A tyrosine on an exposed strand, flanked by a valine and a methionine, gave the binding site its most distinctive feature: a small hydrophobic patch. The target was a Peptidase A2 domain-containing protein from Thermoprotei, and the starting design was an 82-residue minibinder.

Target sequence: MFSYVNVRGRYYPMIPVAIRGRYVTKLYALVDSGATVSLFHISVADDAGIDLRDAEREYLAGVGGYVLAYIKKEVEVEIEGLGKLKVPVAFTEYITSDLAILGRQGFFEQFEIVFREWRRELELRPRTNI

Starting binder: MIVEEEIDLNVKNPSEEELFSVALKAGLKKLKELREEGEDVKDIIKIIIIYTETGIVEAKVKFPFGFPAYPIITIKEIKKYQ

Here is the predicted structure of the unmutated complex.
Amino acid sequence: MFSYVNVRGRYYPMIPVAIRGRYVTKLYALVDSGATVSLFHISVADDAGIDLRDAEREYLAGVGGYVLAYIKKEVEVEIEGLGKLKVPVAFTEYITSDLAILGRQGFFEQFEIVFREWRRELELRPRTNI
Amino acid sequence: MIVEEEIDLNVKNPSEEELFSVALKAGLKKLKELREEGEDVKDIIKIIIIYTETGIVEAKVKFPFGFPAYPIITIKEIKKYQ
């Protein structure tokens, strides 16, 4: 169970996550059913010591065109109460450094996600029949 | 903007959670100080050197757009004593 985060009077379904590479970086990520893949600013990979040299390069659709992203198929993401997950993550420098998104591929697929907008909370329920 | 600080923490083998808590508290204090001085606090990066009884830890704290609600915090062990 996670409470929405208040950002200047508006409430967003952002949850705290730990990105675990050589180091641990904790940040808040938006849970976004409109995002095909999880997307983080490339500085998160740098901070957490995630090696992008073997990352797959891909152009992702964005506002105003396509942006280059570096895809790591199995990023270790830890969420309180849910443990450690392997999630594909796209890293790019062509977004604001404060944007972190958990998207559908490899993340939404692991859960039933309940958004209770009127209570400003969300719940991540692990799939029991995986 | 990069701001540096050193903290003495009298704890042996502090937990990851404790280190993140110490870093967050230090970062929020500095953010408040800068705002009270009338500073534009966008994109502040705070480097905190934490001296523990068992070693030295570096914490990097970022407040995107100066908002305390969603900090980005990285913890690195710099040195472990004997």
């Amino acid at each position: 169970m996670f409470s929405y985060v208040n950002v200047r009077g508006r409430y967003y379904p952002m949850i705290p996550v730990a990105i675990r590479g050589r180091y641990v970086t904790k940040l808040y990520a938006l849970v976004d059913s409109g995002a095909t893949v999880s997307l983080f600013h490339i500085s998160v990979a740098d901070d957490a010591g995630i090696d992008l040299r073997d990352a797959e390069r891909e152009y992702l659709a964005g506002v105003g065109g396509y942006v280059l992203a570096y895809i790591k198929k199995e990023v270790e993401v830890e969420i309180e109460g849910l443990g450690k997950l392997k999630v594909p993550v796209a890293f790019t420098e062509y977004i604001t450094s404060d944007l972190a998104i958990l998207g559908r591929q490899g993340f939404f697929e692991q859960f039933e996600i309940v958004f209770r907008e009127w209570r400003r909370e969300l719940e991540l329920r692990p799939r029991t029949n995986i | 903007m990069i701001v540096e600080e050193e903290i003495d923490l009298n704890v042996k083998n502090p937990s990851e959670e404790e280190l993140f808590s110490v870093a967050l508290k230090a970062g929020l204090k500095k953010l408040k100080e800068l705002r009270e001085e009338g500073e534009d606090v966008k994109d502040i990066i705070k480097i905190i050197i934490i001296y523990t009884e068992t070693g030295i830890v570096e914490a990097k704290v970022k407040f995107p757009f100066g908002f305390p609600a969603y900090p980005i915090i990285t913890i690195k062990e710099i040195k472990k004593y004997q």

In the starting model, a binder loop covered that patch (target Tyr28, Val7 and Met14), while the binder's fourth strand made backbone hydrogen bonds to target Val24 and Lys26. All structures and binding outcomes here were computed, with no experimental measurement behind them. Each mutant was built on the best design so far, the incumbent, and compared with it. Changes always refer to binder positions.

## Mutant 1: p.Phe65Asn

Binder Phe65, in the loop, rested against target Asp98. The p.Phe65Asn mutant's predicted affinity increased, and it became the incumbent. Asn65 hydrogen-bonded to Asp98, and binder Tyr70 gained packing and a hydrogen bond with the same residue. An amide probably suited the carboxylate better than a nonpolar ring had.

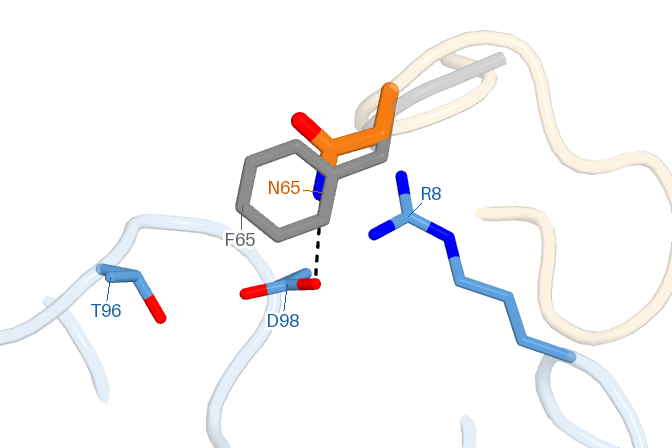
The p.Phe65Asn change, with the old side chain gray, the new one orange, and target Arg8, Thr96 and Asp98 blue. Each close-up shows one of several predicted models, with close polar atoms joined by dashes; only those that persist from model to model count as bonds in the text.

## Mutant 2: p.Pro71Met

The binder's loop residue Pro71 lay against target Tyr28. Binding was modelled for p.Pro71Met, which hurt it severely, and the change was dropped. No reliable binding arrangement emerged. Proline restricts the backbone, and its compact ring may have both fitted the tyrosine and shaped the entry into the fourth strand.

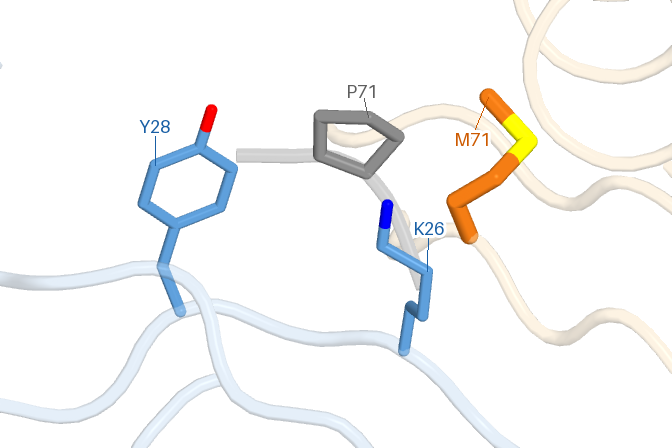
The p.Pro71Met mutant laid onto the earlier design's pose, with target Lys26 and Tyr28.

## Mutant 3: p.Ala69Asn

Binder Ala69, also in the loop, only grazed target Val5, Asn6 and Tyr28. The prediction suggested that p.Ala69Asn made the binder more potent than the incumbent, and the change was kept. Asn69 formed a hydrogen bond to the backbone of target Asn6. This new anchor apparently outweighed losses next door, where binder Tyr70 gave up its contacts with target Met14 and Asp98.

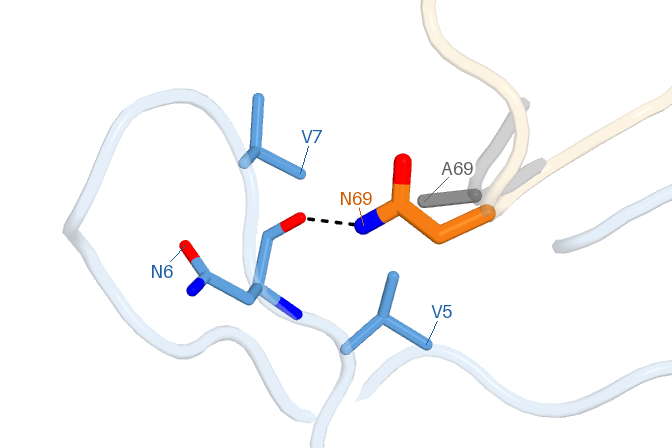
The p.Ala69Asn change beside target Val5, Asn6 and Val7.

## Mutant 4: p.Asn65Gln and p.Pro71Glu

In the binder loop, Asn65 hydrogen-bonded to target Asp98 and Pro71 touched target Tyr28. Together, p.Asn65Gln and p.Pro71Glu greatly hurt predicted binding, and neither was retained. The binder could not be placed with confidence. Loss of the proline was the likelier cause, given mutant 2, although the longer amide at position 65 may have contributed.

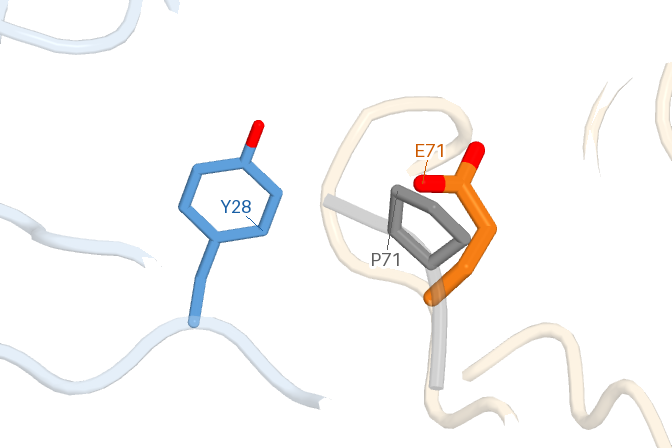
The p.Pro71Glu change beside target Tyr28.

## Mutant 5: p.Ile73His

Ile73, in the binder's fourth strand, paired backbone to backbone with target Lys26. Compared with the incumbent, the binder carrying p.Ile73His showed a large loss of predicted affinity and was set aside. Its position on the target was uncertain. Histidine can make the same backbone bond, so isoleucine's hydrophobic, beta-branched side chain probably mattered by supporting the strand.

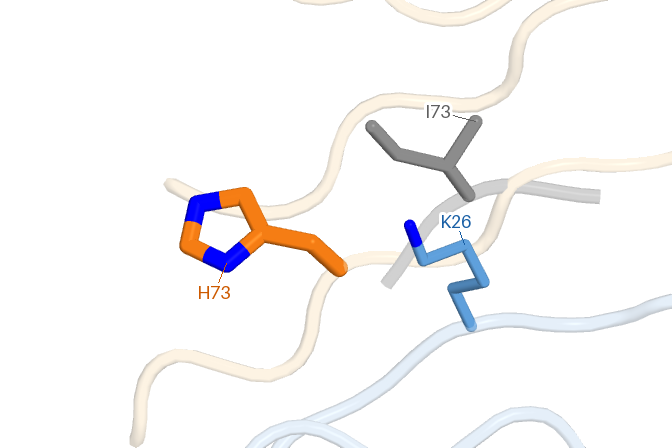
The p.Ile73His mutant superimposed on the earlier design's pose, with target Lys26.

## Mutant 6: p.Ile73Tyr

Binder Ile73, the backbone partner of target Lys26, was next replaced with tyrosine. The p.Ile73Tyr interface was predicted to bind far worse, so isoleucine stayed. Again there was no dependable model of the complex. Tyrosine is generally comfortable in strands, which suggested that side-chain shape mattered too: neither ring seemed able to stand in for isoleucine.

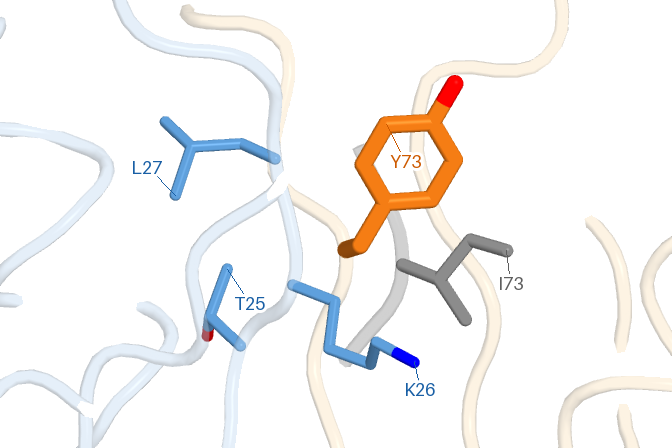
The p.Ile73Tyr mutant laid onto the earlier design's pose, with target Thr25, Lys26 and Leu27.

## Mutant 7: p.Arg35Lys

Arg35, in the binder's first helix, had no lasting contact with the target. The p.Arg35Lys mutant's computed affinity was essentially maintained, and the incumbent stood. Lysine did not engage the target either, and exchanging one positive residue for another away from the interface presumably disturbed little.

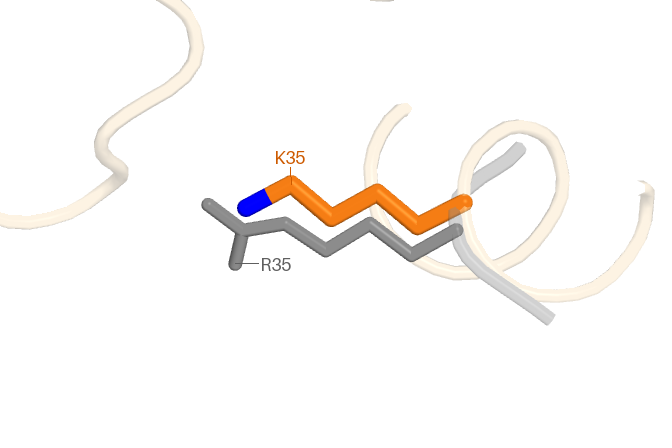
The p.Arg35Lys change, with no target residue near enough to draw.

## Mutant 8: p.Val3Ile and p.Glu17Asp

Neither Val3, in the binder's first strand, nor Glu17, in its first helix, touched the target consistently. Binding was computed for p.Val3Ile with p.Glu17Asp, which neither helped nor hurt appreciably, and the pair was not adopted. Ile3 stayed out of the interface, while Asp17 formed a salt bridge with target Lys26. Surface salt bridges often barely repay the cost of displacing water, which may explain the lack of benefit.

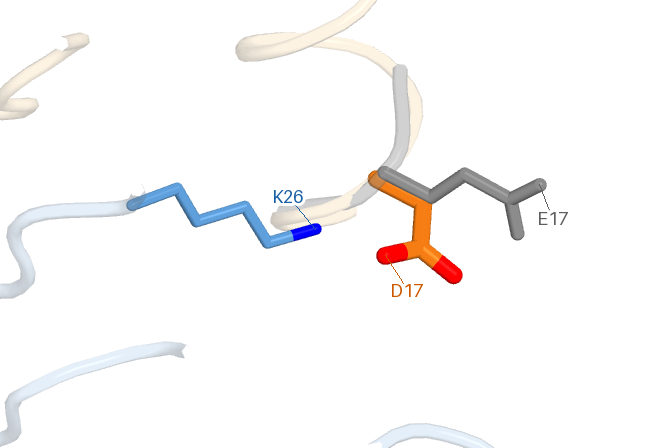
The p.Glu17Asp change beside target Lys26.

## Mutant 9: p.Tyr70Met

In the incumbent, loop residue Tyr70 covered target Val5, Val7 and Tyr28. By prediction, p.Tyr70Met left the binder about equally potent, and it was not carried forward. Met70 contacted target Val7 and Met14. One set of hydrophobic contacts seemed to have replaced another of similar worth, implying that an aromatic ring was dispensable here.

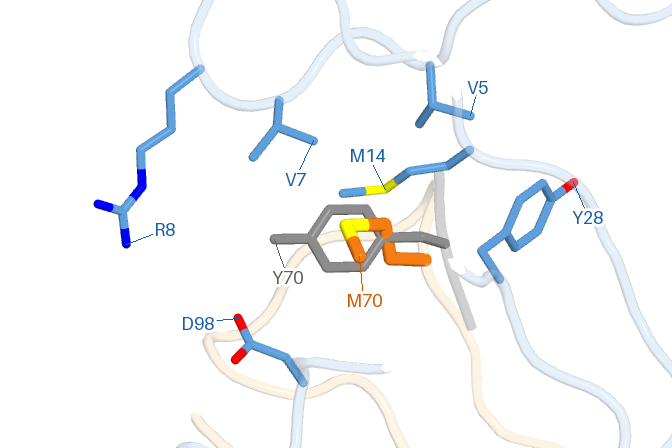
The p.Tyr70Met change among target Val5, Val7, Arg8, Met14, Tyr28 and Asp98.

## Mutant 10: p.Tyr70Gly and p.Pro71Val

Binder Tyr70 and Pro71 both leaned on target Tyr28, with Tyr70 also reaching target Val5 and Val7. The p.Tyr70Gly and p.Pro71Val changes badly hurt modelled binding and were discarded. No convincing docked arrangement remained. Removing a large side chain and a backbone restraint together probably loosened the loop, though the two effects could not be separated.

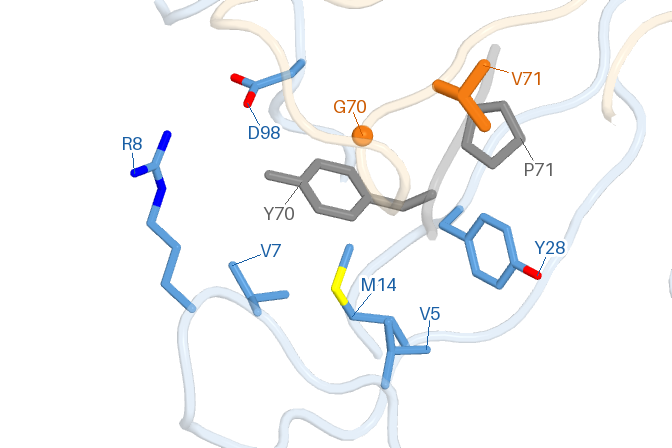
The p.Tyr70Gly and p.Pro71Val changes among target Val5, Val7, Arg8, Met14, Tyr28 and Asp98.

## Mutant 11: p.Phe20Gln

Phe20 reached from the binder's first helix to target Val24 and Lys26. Relative to the incumbent, the binder carrying p.Phe20Gln showed a loss of predicted affinity and was rejected. Gln20 still touched Lys26 but no longer met Val24. A polar amide was probably a poorer cover for the valine than the phenyl ring.

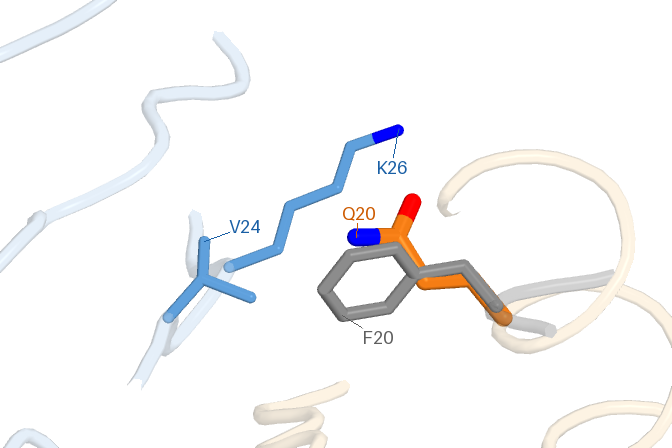
The p.Phe20Gln change beside target Val24 and Lys26.

## Mutant 12: p.Glu16Asp and p.Tyr70Leu

Glu16, in the binder's first helix, formed a salt bridge with target Arg20 and touched target Val24; binder Tyr70 lay on target Val5, Val7 and Tyr28. With p.Glu16Asp and p.Tyr70Leu, the interface was predicted to bind better, and both entered the incumbent. Asp16 kept the salt bridge without the valine contact, and Leu70 spanned target Val7, Met14 and Tyr28. Branched leucine may have fitted the patch more closely, but neither change was tested alone.

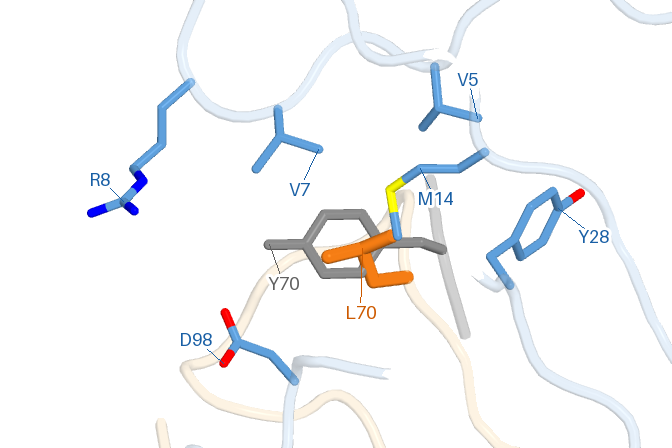
The p.Tyr70Leu change among target Val5, Val7, Arg8, Met14, Tyr28 and Asp98.

## Mutant 13: p.Phe20Lys and p.Phe67Val

Binder Phe20 covered target Val24 and Lys26, while Phe67 in the binder loop sat against target Val7 and Arg8. With p.Phe20Lys and p.Phe67Val, predicted affinity decreased sharply, and the incumbent was unchanged. Lys20 merely brushed target Lys26, Val67 only skimmed target Val7, Arg8 and Asp98, and binder Asp16 lost its bridge to target Arg20. Reduced packing and a positive charge beside Lys26 were both plausible causes.

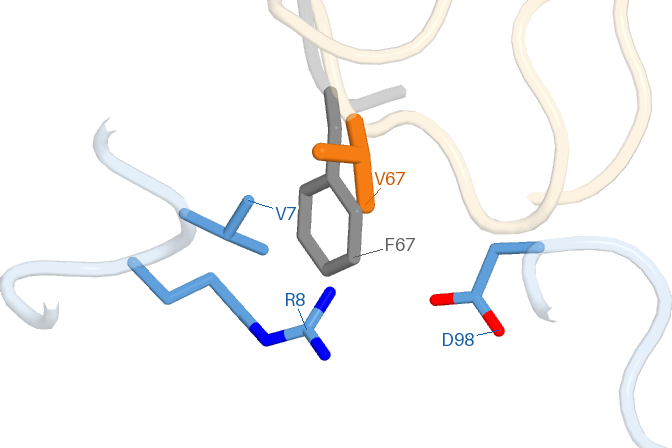
The p.Phe67Val change beside target Val7, Arg8 and Asp98.

## Mutant 14: p.Pro64Tyr

Pro64, in the binder loop, nestled against target Ser97 and Asp98. Binding was modelled for p.Pro64Tyr, which hurt it greatly, so the proline was retained. The resulting complex was too uncertain to interpret. Tyrosine may have been too bulky, or the loop may have needed proline's rigidity.

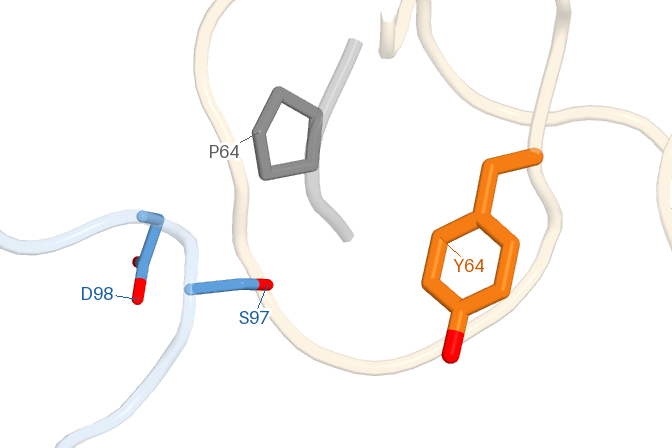
The p.Pro64Tyr mutant laid onto the earlier design's pose, with target Ser97 and Asp98.

## Mutant 15: p.Glu17Asn and p.Lys76Glu

Binder Glu17 had no stable partner on the target, and Lys76, in the binder's fourth strand, lay along target Tyr23. Together, p.Glu17Asn and p.Lys76Glu were predicted to make the binder less potent, and both were dropped. Asn17 made only glancing contact with target Lys26, and Glu76 still lay on Tyr23. The contacts did not explain the loss, although an aromatic face generally prefers a cation to a carboxylate.

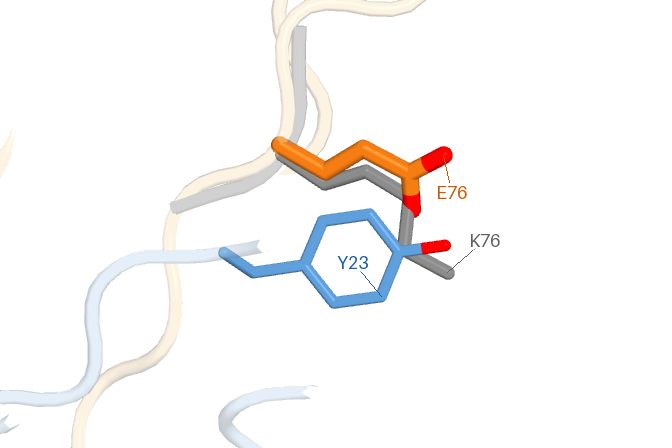
The p.Lys76Glu change beside target Tyr23.

## Mutant 16: p.Leu70Phe

Binder Leu70 occupied the patch formed by target Val7, Met14 and Tyr28. The p.Leu70Phe change strongly hurt predicted binding, and leucine stayed. Phe70 kept Val7 and Met14 but lost Tyr28, and binder Phe67 slipped off target Val7. The larger, rigid ring probably fitted less well than leucine and shifted the surrounding loop.

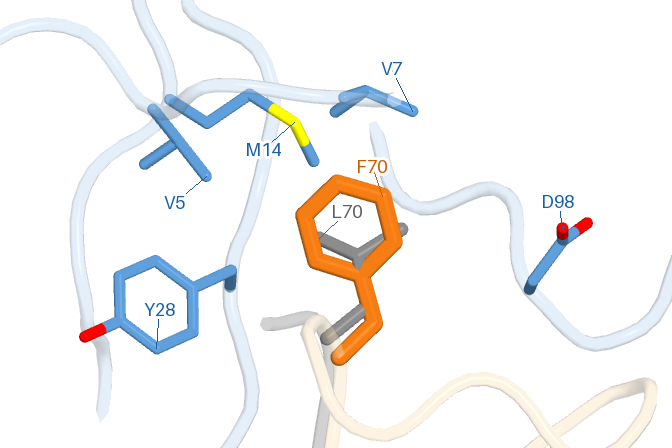
The p.Leu70Phe change among target Val5, Val7, Met14, Tyr28 and Asp98.

## Mutant 17: p.Phe67Asn and p.Ile75Leu

Binder Phe67 contacted target Val7 and Arg8, and Ile75, in the binder's fourth strand, shared a backbone hydrogen bond with target Val24. For the mutant with p.Phe67Asn and p.Ile75Leu, the modelled interface bound better, and both changes were kept. Asn67 scarcely reached Val7 and Arg8, whereas Leu75 preserved the backbone bond and added packing against Val24. That packing may have driven the gain, but a polar residue might also have suited the loop.

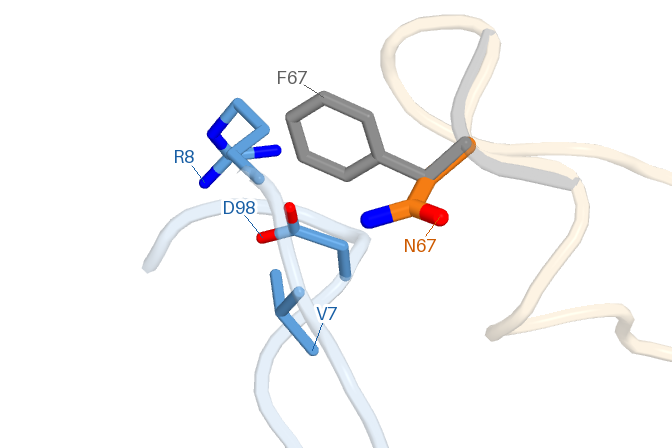
The p.Phe67Asn change beside target Val7, Arg8 and Asp98.

## Mutant 18: p.Glu17Asp

In this incumbent, binder Glu17 formed a salt bridge with target Lys26 while sitting near the like charge of target Glu80. The p.Glu17Asp interface was predicted to bind much the same, and glutamate remained. Asp17 had no persistent target contact. Losing an attraction and a repulsion together may have cancelled out, or, as mutant 8 suggested, the bridge was worth little.

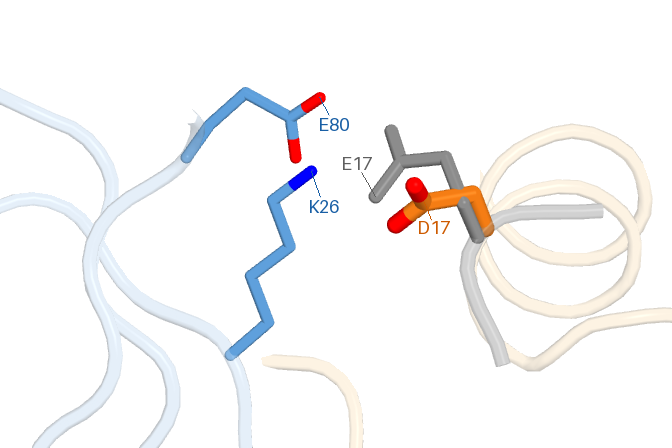
The p.Glu17Asp change beside target Lys26 and Glu80.

## The final design and what the predictions favored

Mutant 17 was the best overall and was predicted to bind far better than the start. It carried p.Glu16Asp, p.Phe65Asn, p.Phe67Asn, p.Ala69Asn, p.Tyr70Leu and p.Ile75Leu.

Final binder: MIVEEEIDLNVKNPSDEELFSVALKAGLKKLKELREEGEDVKDIIKIIIIYTETGIVEAKVKFPNGNPNLPIITLKEIKKYQ

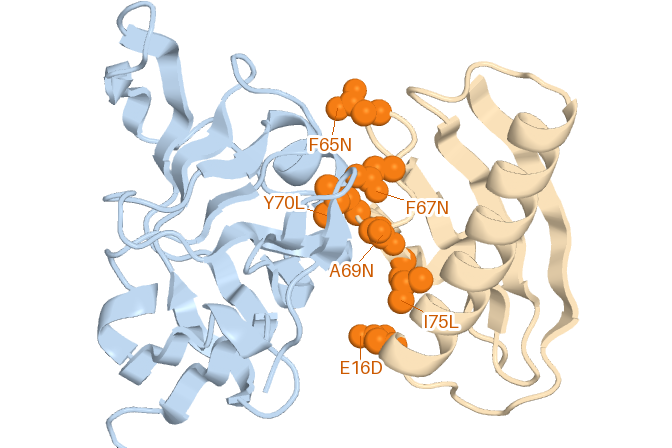
The whole final complex, with the target pale blue, the binder pale orange, and side chains that differ from the start as orange spheres.

The predictions favored a binder strand paired with target Val24 and Lys26, with aliphatic side chains at binder positions 73 (isoleucine) and 75 (leucine in the best design). Over target Val7, Met14 and Tyr28, they favored binder Leu70 followed by Pro71. The loop's polar contacts were best served by short amides, with binder Asn65 facing target Asp98 and binder Asn69 reaching the backbone of target Asn6.

From the binder's helix, the preferred cover for target Val24 and Lys26 was the hydrophobic ring of Phe20. Complementary charges completed the modelled interface: binder Asp16 met target Arg20, and binder Lys60 and Lys62, which were never varied, met target Asp47. Conservative changes at binder positions 3, 17 and 35 made little difference, and position 67 did not require an aromatic side chain.

On the binder, the predictions argued against replacing Pro64 or Pro71, putting histidine or tyrosine at position 73, exchanging Leu70 for phenylalanine, or making position 20 polar or positive. An acidic residue at position 76 also warranted caution, though it was seen only alongside another change.